How does a binder grip a surface where charged side chains, mostly acidic, surround a hydrophobic stretch of β-strand? It must cover the nonpolar atoms while giving any polar group it buries a partner in place of water. That is the problem at this site on sulfurtransferase complex subunit TusD, from unclassified Gammaproteobacteria.

Target sequence: MKISVVVQGSPYSQCCASALAYTEAALESGHEISRVFFHQDGVLVANHFSSPPQDEPDIGKMWSELAEKHELELVVCITSASRRGILDEAESNRNDSKSYNLAANFIVGGLGLLMDAVLESDRAITFGG

Starting nanobody: QVQLQESGGGLVQAGGSLRLSCAASGGTSSIYFIGWFRQAPGKEREFVAASRWRNGRAYYADSVRGRFTISRDNAKNTVYLEMNSLKPEDTAVYYCAAQLSAYLDTENEELYDFWGQGTQVTVSS

Computed backbone of the complex, before any changes:
């Protein structure tokens, strides 16, 4: 089964952790993940400057590790990311910013990528805030 | 600046195989996508294949899917295009290109910041 996952809740909410657990379980069951799309506050997971307390799980790192293991597309919405200060190096340079914070395993895309993934998938599942 | 050097082009008979190489140097850690475009005489340049630099996830044009394979040697900062079951229609100059933006639109040549000089592939019938 080909599945698209949409994450709208922040890494500080249960829905991002639930999406991670679902995605990992789906992959272990032999399903294909078309794309994991982070929208709204979900894009905050890609901020590599985030530093959770030492005794709490680092959800962003866990998403990154899952993506490396399975070659997942972790896509943050460009509009949601820009509004929340999540920039890659190229976007940082265009905005005359002095630094960038997009975590290395995340890429950026427009909302059209979500629509394409939904149309190509057998199932689309949204984890809201 | 990123610099790209293609190699491996040449003349091959239809049905044959060829492997192109693209060696990347200069700031390669900034690359998000690296890939191949081709241009046949009198035609527009078209997307062939791309790879996510960090993890190797591959993207292919429909015309080459199943026949071409893109891969990367992390240690050598080199991307390969293995071309099998070649057809006369695959005759073109093949260009390696690198995208430094994280924006996922691998077929959009306007997003590719650096380009190699191109290598000729000729497939005889």
């Amino acid at each position: 089964m080909k599945i698209s996952v949409v994450v709208q809740g922040s890494p500080y909410s249960q829905c991002c952790a639930s999406a991670l657990a679902y995605t990992e379980a789906a992959l272990e069951s032999g399903h294909e993940i078309s794309r994991v799309f982070f929208h709204q506050d979900g894009v905050l997971v890609a901020n590599h400057f985030s530093s959770p307390p030492q005794d709490e799980p680092d959800i962003g790192k866990m998403w990154s590790e899952l993506a490396e293991k399975h070659e997942l597309e972790l896509v943050v919405c460009i509009t949601s990311a820009s509004r929340r200060g999540i920039l890659d190096e190229a976007e940082s340079n265009r905005n005359d910013s002095k630094s960038y914070n997009l975590a290395a395993n995340f890429i950026v895309g427009g909302l059209g990528l979500l629509m394409d993934a939904v149309l190509e998938s057998d199932r689309a599942i949204t984890f809201g805030g | 600046q990123v610099q790209l050097q293609e190699s491996g082009g040449g003349l091959v008979q239809a049905g044959g195989s060829l492997r192109l190489s693209c060696a990347a140097s200069g700031g390669t850690s900034s690359i998000y996508f690296i890939g191949w475009f081709r241009q046949a005489p009198g035609k527009e340049r078209e997307f062939v294949a791309a790879s996510r630099w960090r993890n190797g996830r591959a993207y292919y044009a429909d015309s080459v899917r199943g026949r071409f394979t893109i891969s990367r040697d992390n240690a050598k900062n080199t991307v390969y295009l293995e071309m099998n079951s070649l057809k006369p229609e695959d005759t073109a100059v093949y260009y390696c290109a690198a995208q430094l933006s994280a924006y996922l639109d691998t077929e959009n040549e306007e997003l590719y910041d650096f380009w190699g000089q191109g290598t000729q592939v000729t497939v005889s019938s």

All structures and binding effects here come from computed models of the complex, not from measurement. Residues are numbered sequentially along each chain, not by an antibody scheme. The nanobody meets the target with its three binding loops, CDR1 to CDR3, and each variant is made from the running best, initially the starting design.

What does Y103L do in the binder's CDR3? Predicted affinity falls sharply. The tyrosine lies against target I78, V108 and G109, and with leucine the model finds no reliable pose. A broad, flat ring probably covers this patch better than a branched chain.

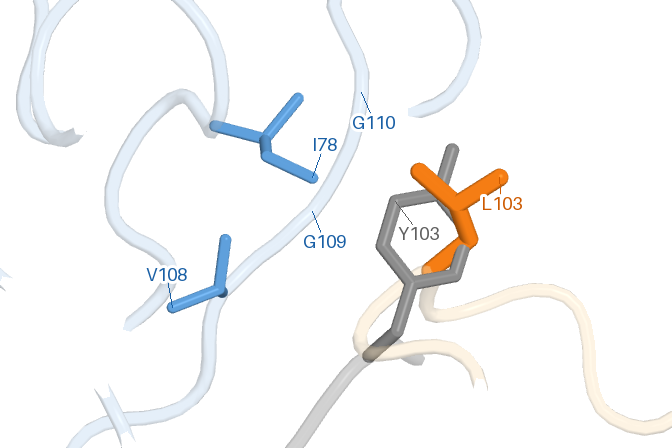
Y103L beside target I78, V108, G109 and G110, with the old side chain gray, the new one orange and target residues blue. These views use one predicted model apiece and draw its polar contacts as dashes; the text follows the consensus of the predictions, so the two can differ.

How does Y59V, in CDR2, fare? It is predicted to destabilize the complex greatly. The tyrosine rests on target E73 and hydrogen-bonds to it. Valine has neither the hydroxyl nor the reach, which may be why the variant cannot be placed with confidence.

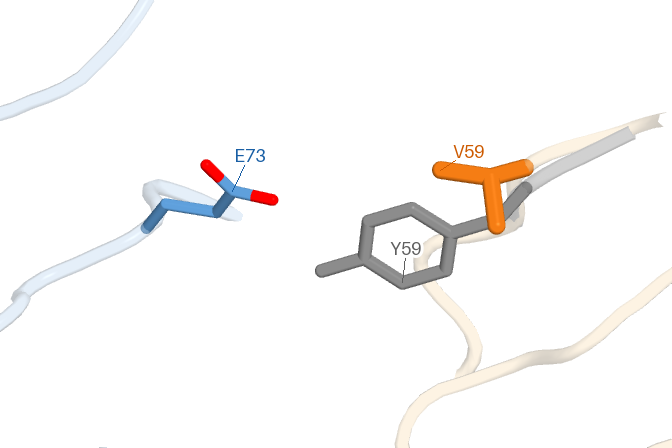
Y59V overlaid on the earlier pose, with target E73.

What about L104N, in CDR3? This variant is far less likely to bind, by the model. The leucine contacts target E73, I107 and L113, while its backbone hydrogen-bonds to that of target V108. Asparagine gives no dependable pose, plausibly because its amide is costly to bury among hydrocarbons.

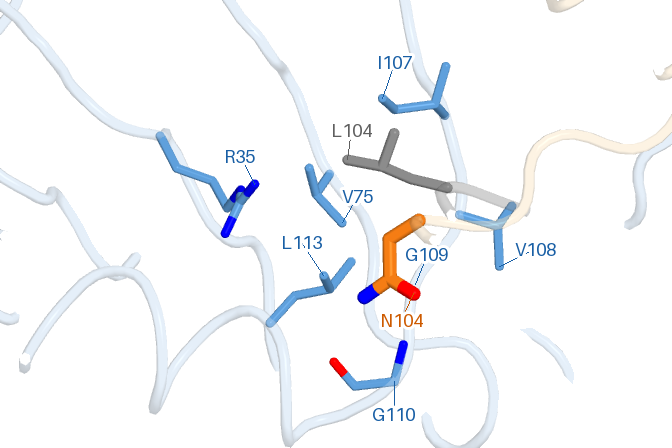
L104N on the earlier pose, with target R35, V75, I107, V108, G109, G110 and L113.

What follows from A102L in the same loop? Predicted binding is greatly diminished, and the docking becomes uncertain. The alanine nestles against target D88 and V108, and its backbone hydrogen-bonds to both. Leucine may be too bulky for so close an approach.

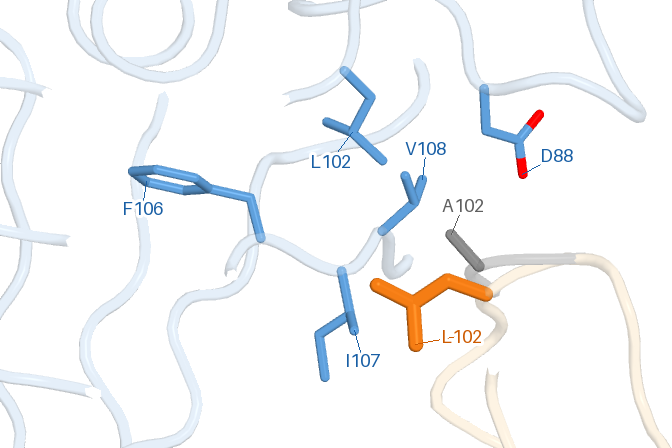
A102L on the earlier pose, with target D88, L102, F106, I107 and V108.

How does L104G compare? It is a much poorer predicted binder, with no settled pose. Glycine could still bond to the backbone of target V108, but it offers no side chain to target I107 and L113 and probably loosens the loop.

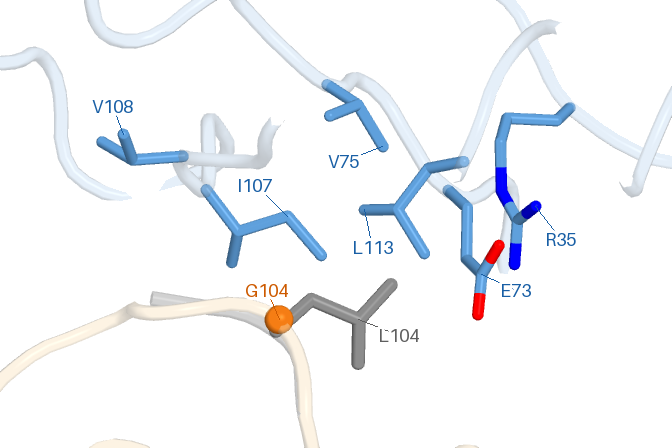
L104G on the earlier pose, with target R35, E73, V75, I107, V108 and L113.

What happens with N55V, in CDR2? Predicted affinity rises, and this variant becomes the running best. Asparagine leans on target E71, whereas valine only grazes target E68, E71 and N105. Binder R57 gains a hydrogen bond to the backbone of target I33, but binder R54 loses contacts, including its salt bridge to target E68. The contacts do not clearly explain the gain.

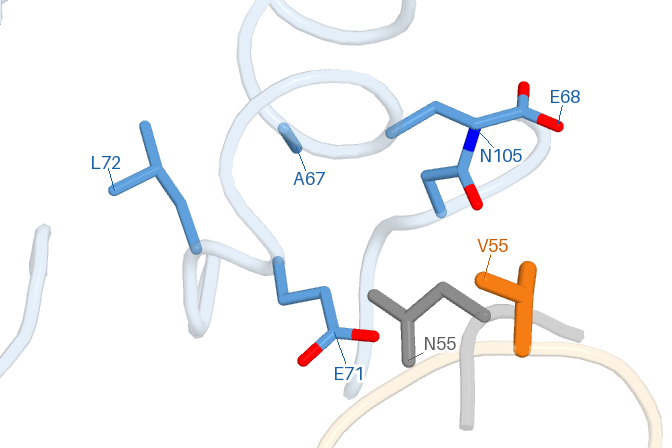
N55V with target A67, E68, E71, L72 and N105.

With V55 carried forward, what does L104R do? It is predicted to destabilize the complex severely, and no trustworthy pose emerges. In this background, a long, charged side chain seems unable to replace leucine against target I107 and L113.

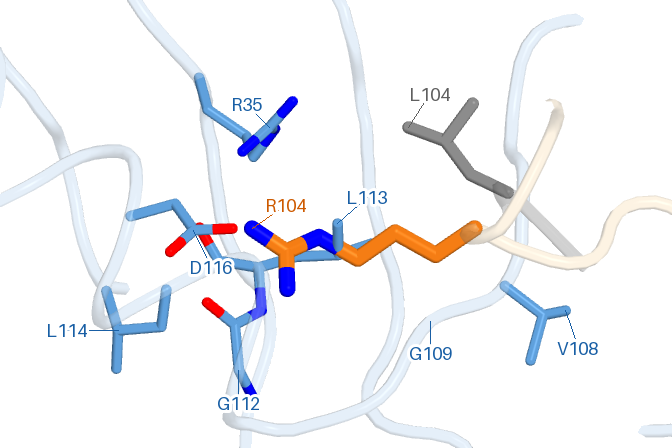
L104R on the earlier pose, with target R35, V108, G109, G112, L113, L114 and D116.

And L104W? Predicted affinity falls. Tryptophan keeps the contacts with target I107 and L113 and the backbone bond to V108, but loses the contact with E73. The large, rigid ring may fit less well than leucine, although both are hydrophobic.

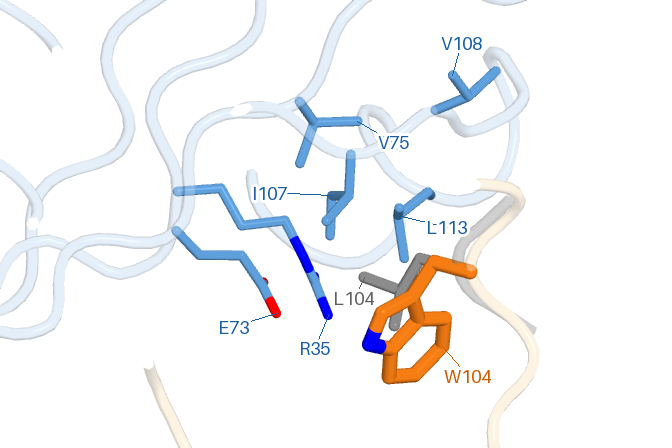
L104W with target R35, E73, V75, I107, V108 and L113.

What comes of A102E? The variant is a far poorer predicted binder and has no reliable pose. Where alanine hydrogen-bonds through its backbone to target D88 and V108, glutamate adds bulk and a negative charge that D88 probably repels.

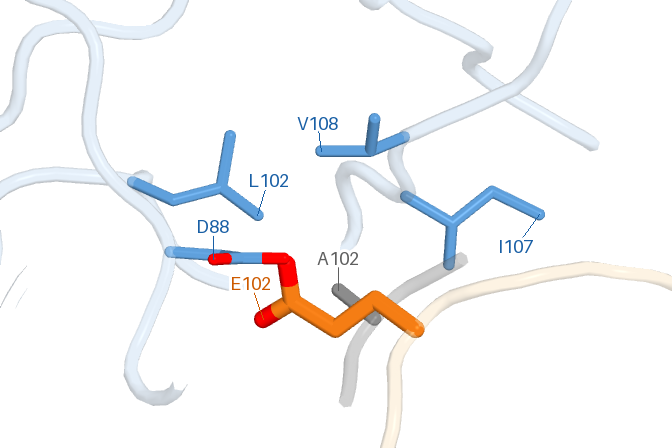
A102E with target D88, L102, I107 and V108.

How does Y32F, in CDR1, turn out? It is predicted to diminish binding. Tyrosine sits against target L102, while phenylalanine merely brushes target L102 and F106. Binder F33 also loses its contact with target I107, and binder R57 its bond to the backbone of target E71. The hydroxyl may help position the ring.

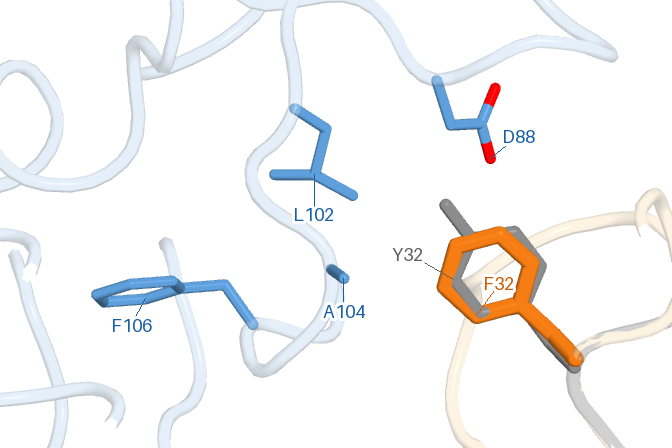
Y32F with target D88, L102, A104 and F106.

What about the neighboring change, F33V? Predicted affinity drops steeply, leaving the pose in doubt. The phenylalanine covers target I107, which the shorter valine probably cannot reach.

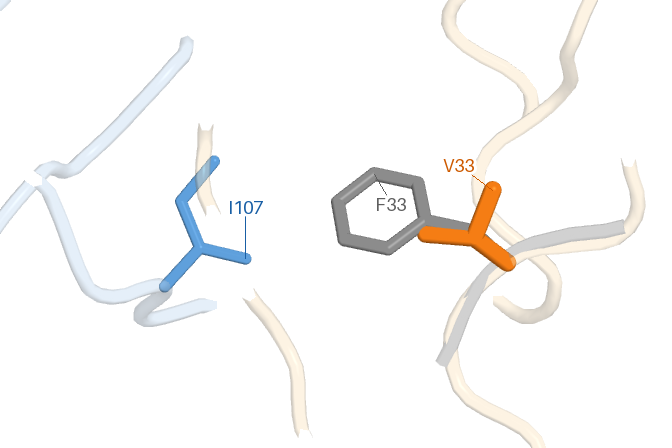
F33V on the earlier pose, with target I107.

What is the effect of L104I? Predicted binding is about unchanged, and the running best keeps leucine. Isoleucine preserves the contacts with target I107, L113 and V108, as suits a side chain of similar size and character. Losing the contact with target E73, and binder R57's bond to target E71, appears to cost little.

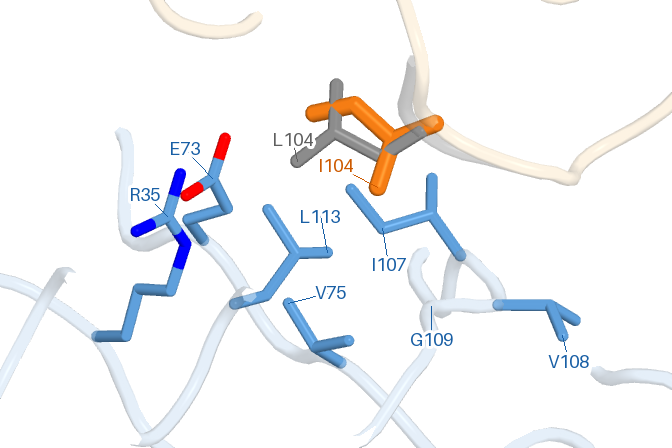
L104I with target R35, E73, V75, I107, V108, G109 and L113.

How does R52Q, in CDR2, fare? It is predicted to stabilize the complex and joins N55V in the running best. Both side chains lie against target I107, but glutamine does so without a charge, which may make it easier to bury. Binder V55 now meets target A67, and the backbone of binder G56 bonds to target E71. Meanwhile binder R57 loses its bonds to the backbones of target I33 and E71 and nears the like-charged target R35.

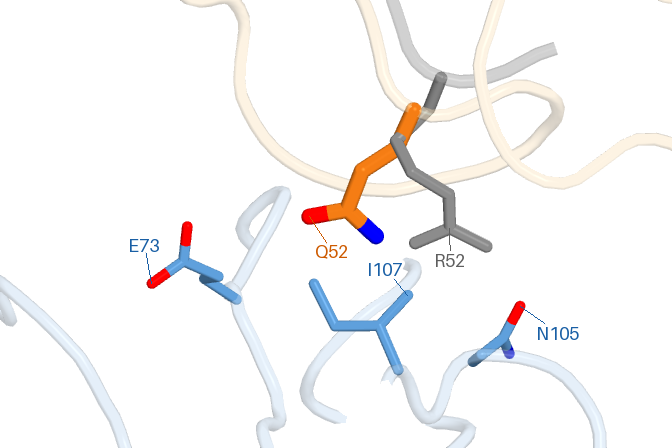
R52Q with target E73, N105 and I107.

With Q52 in place, what does F33V do? The variant is less likely to bind, by the model. It docks, with rearranged CDR2 contacts, but valine makes no lasting contact with the target. This supports the idea that reaching target I107 takes a longer side chain.

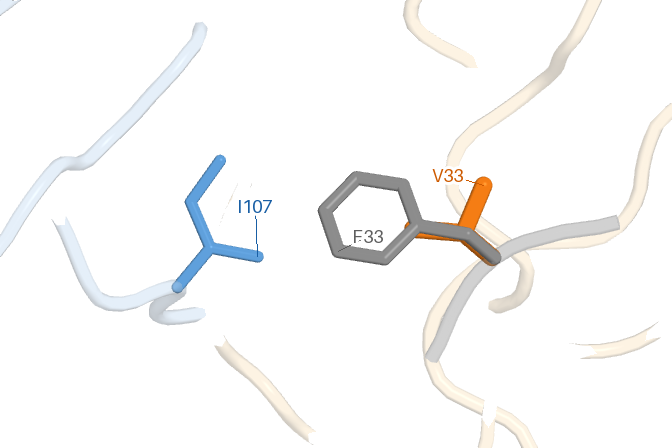
F33V with target I107.

And L104R in this background? Predicted affinity holds about level, so leucine stays. Arginine keeps the contacts with target I107, L113 and V108 and forms a salt bridge to target E73, perhaps offset by repulsion from target R35. Its hydrocarbon stem apparently can stand in for leucine here. The same change fares far worse alongside binder R52, so its effect depends on the rest of the binder.

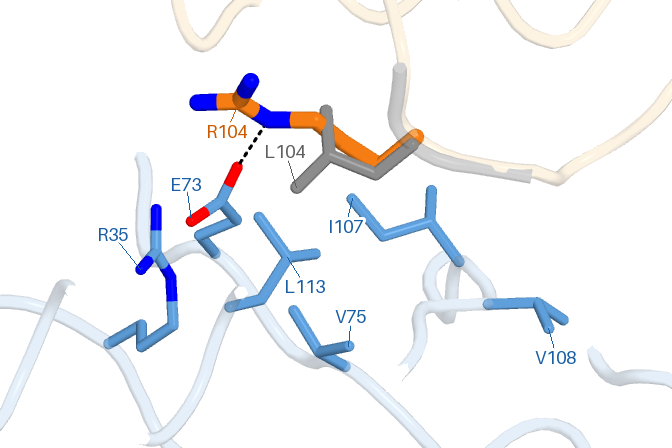
L104R with target R35, E73, V75, I107, V108 and L113.

What follows from Y32G? It is predicted to diminish binding greatly. Glycine gives up the ring's contact with target L102, and contacts with target A67 and E71 disappear elsewhere. Binder S30 and L100 gain contacts with target E89, but these evidently do not compensate.

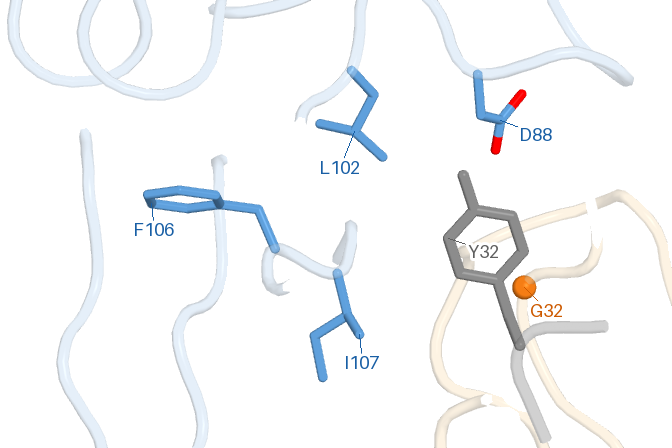
Y32G with target D88, L102, F106 and I107.

What does A102S do? It is predicted to boost binding and is carried forward. Serine keeps alanine's backbone bonds to target D88 and V108 and, though it no longer packs against V108, adds a side-chain hydrogen bond to D88. A small hydroxyl probably satisfies the carboxylate without crowding it. CDR2 contacts also shift, with binder R54 regaining target A104 and N105.

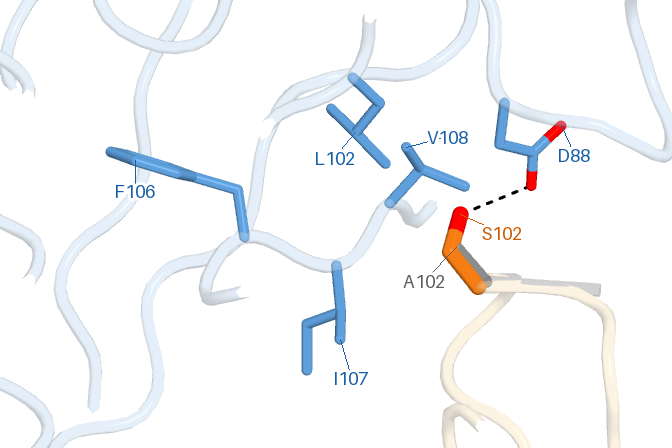
A102S with target D88, L102, F106, I107 and V108.

The best design overall combines N55V, R52Q and A102S. It is a far better predicted binder than the start, with a confidently modelled interface.

Final sequence: QVQLQESGGGLVQAGGSLRLSCAASGGTSSIYFIGWFRQAPGKEREFVAASQWRVGRAYYADSVRGRFTISRDNAKNTVYLEMNSLKPEDTAVYYCAAQLSSYLDTENEELYDFWGQGTQVTVSS

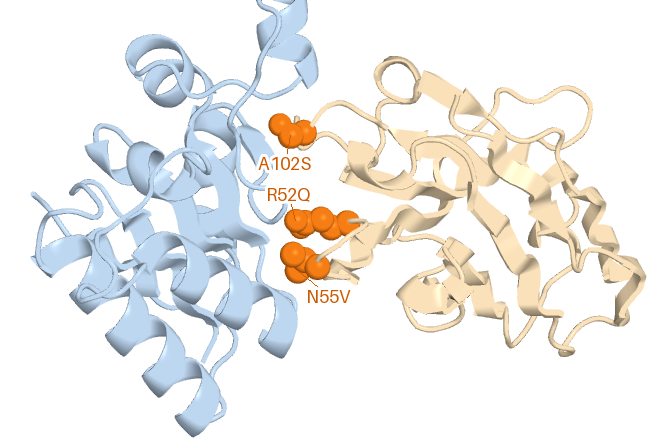
The final complex, with the target pale blue, the binder pale orange and the changed side chains as orange spheres.

What, then, does this target want from a binder? The predictions favor a CDR3 whose backbone pairs with target V108 at binder positions 102 and 104. They favor a small hydrogen-bond donor at 102 facing target D88, tyrosine at 103 over target I78, and leucine or isoleucine at 104 against target I107 and L113. In CDR1, they favor the rings of Y32 and F33 on target L102 and I107. In CDR2, they favor Y59 bonding to target E73, neutral glutamine over arginine at 52, and valine over asparagine at 55.

On the binder, the predictions argue against trimming those aromatic side chains, adding bulk or negative charge at 102, and placing glycine, asparagine or tryptophan at 104. Arginine at 104 is tolerated only in the background with Q52, and even there it brings no predicted gain.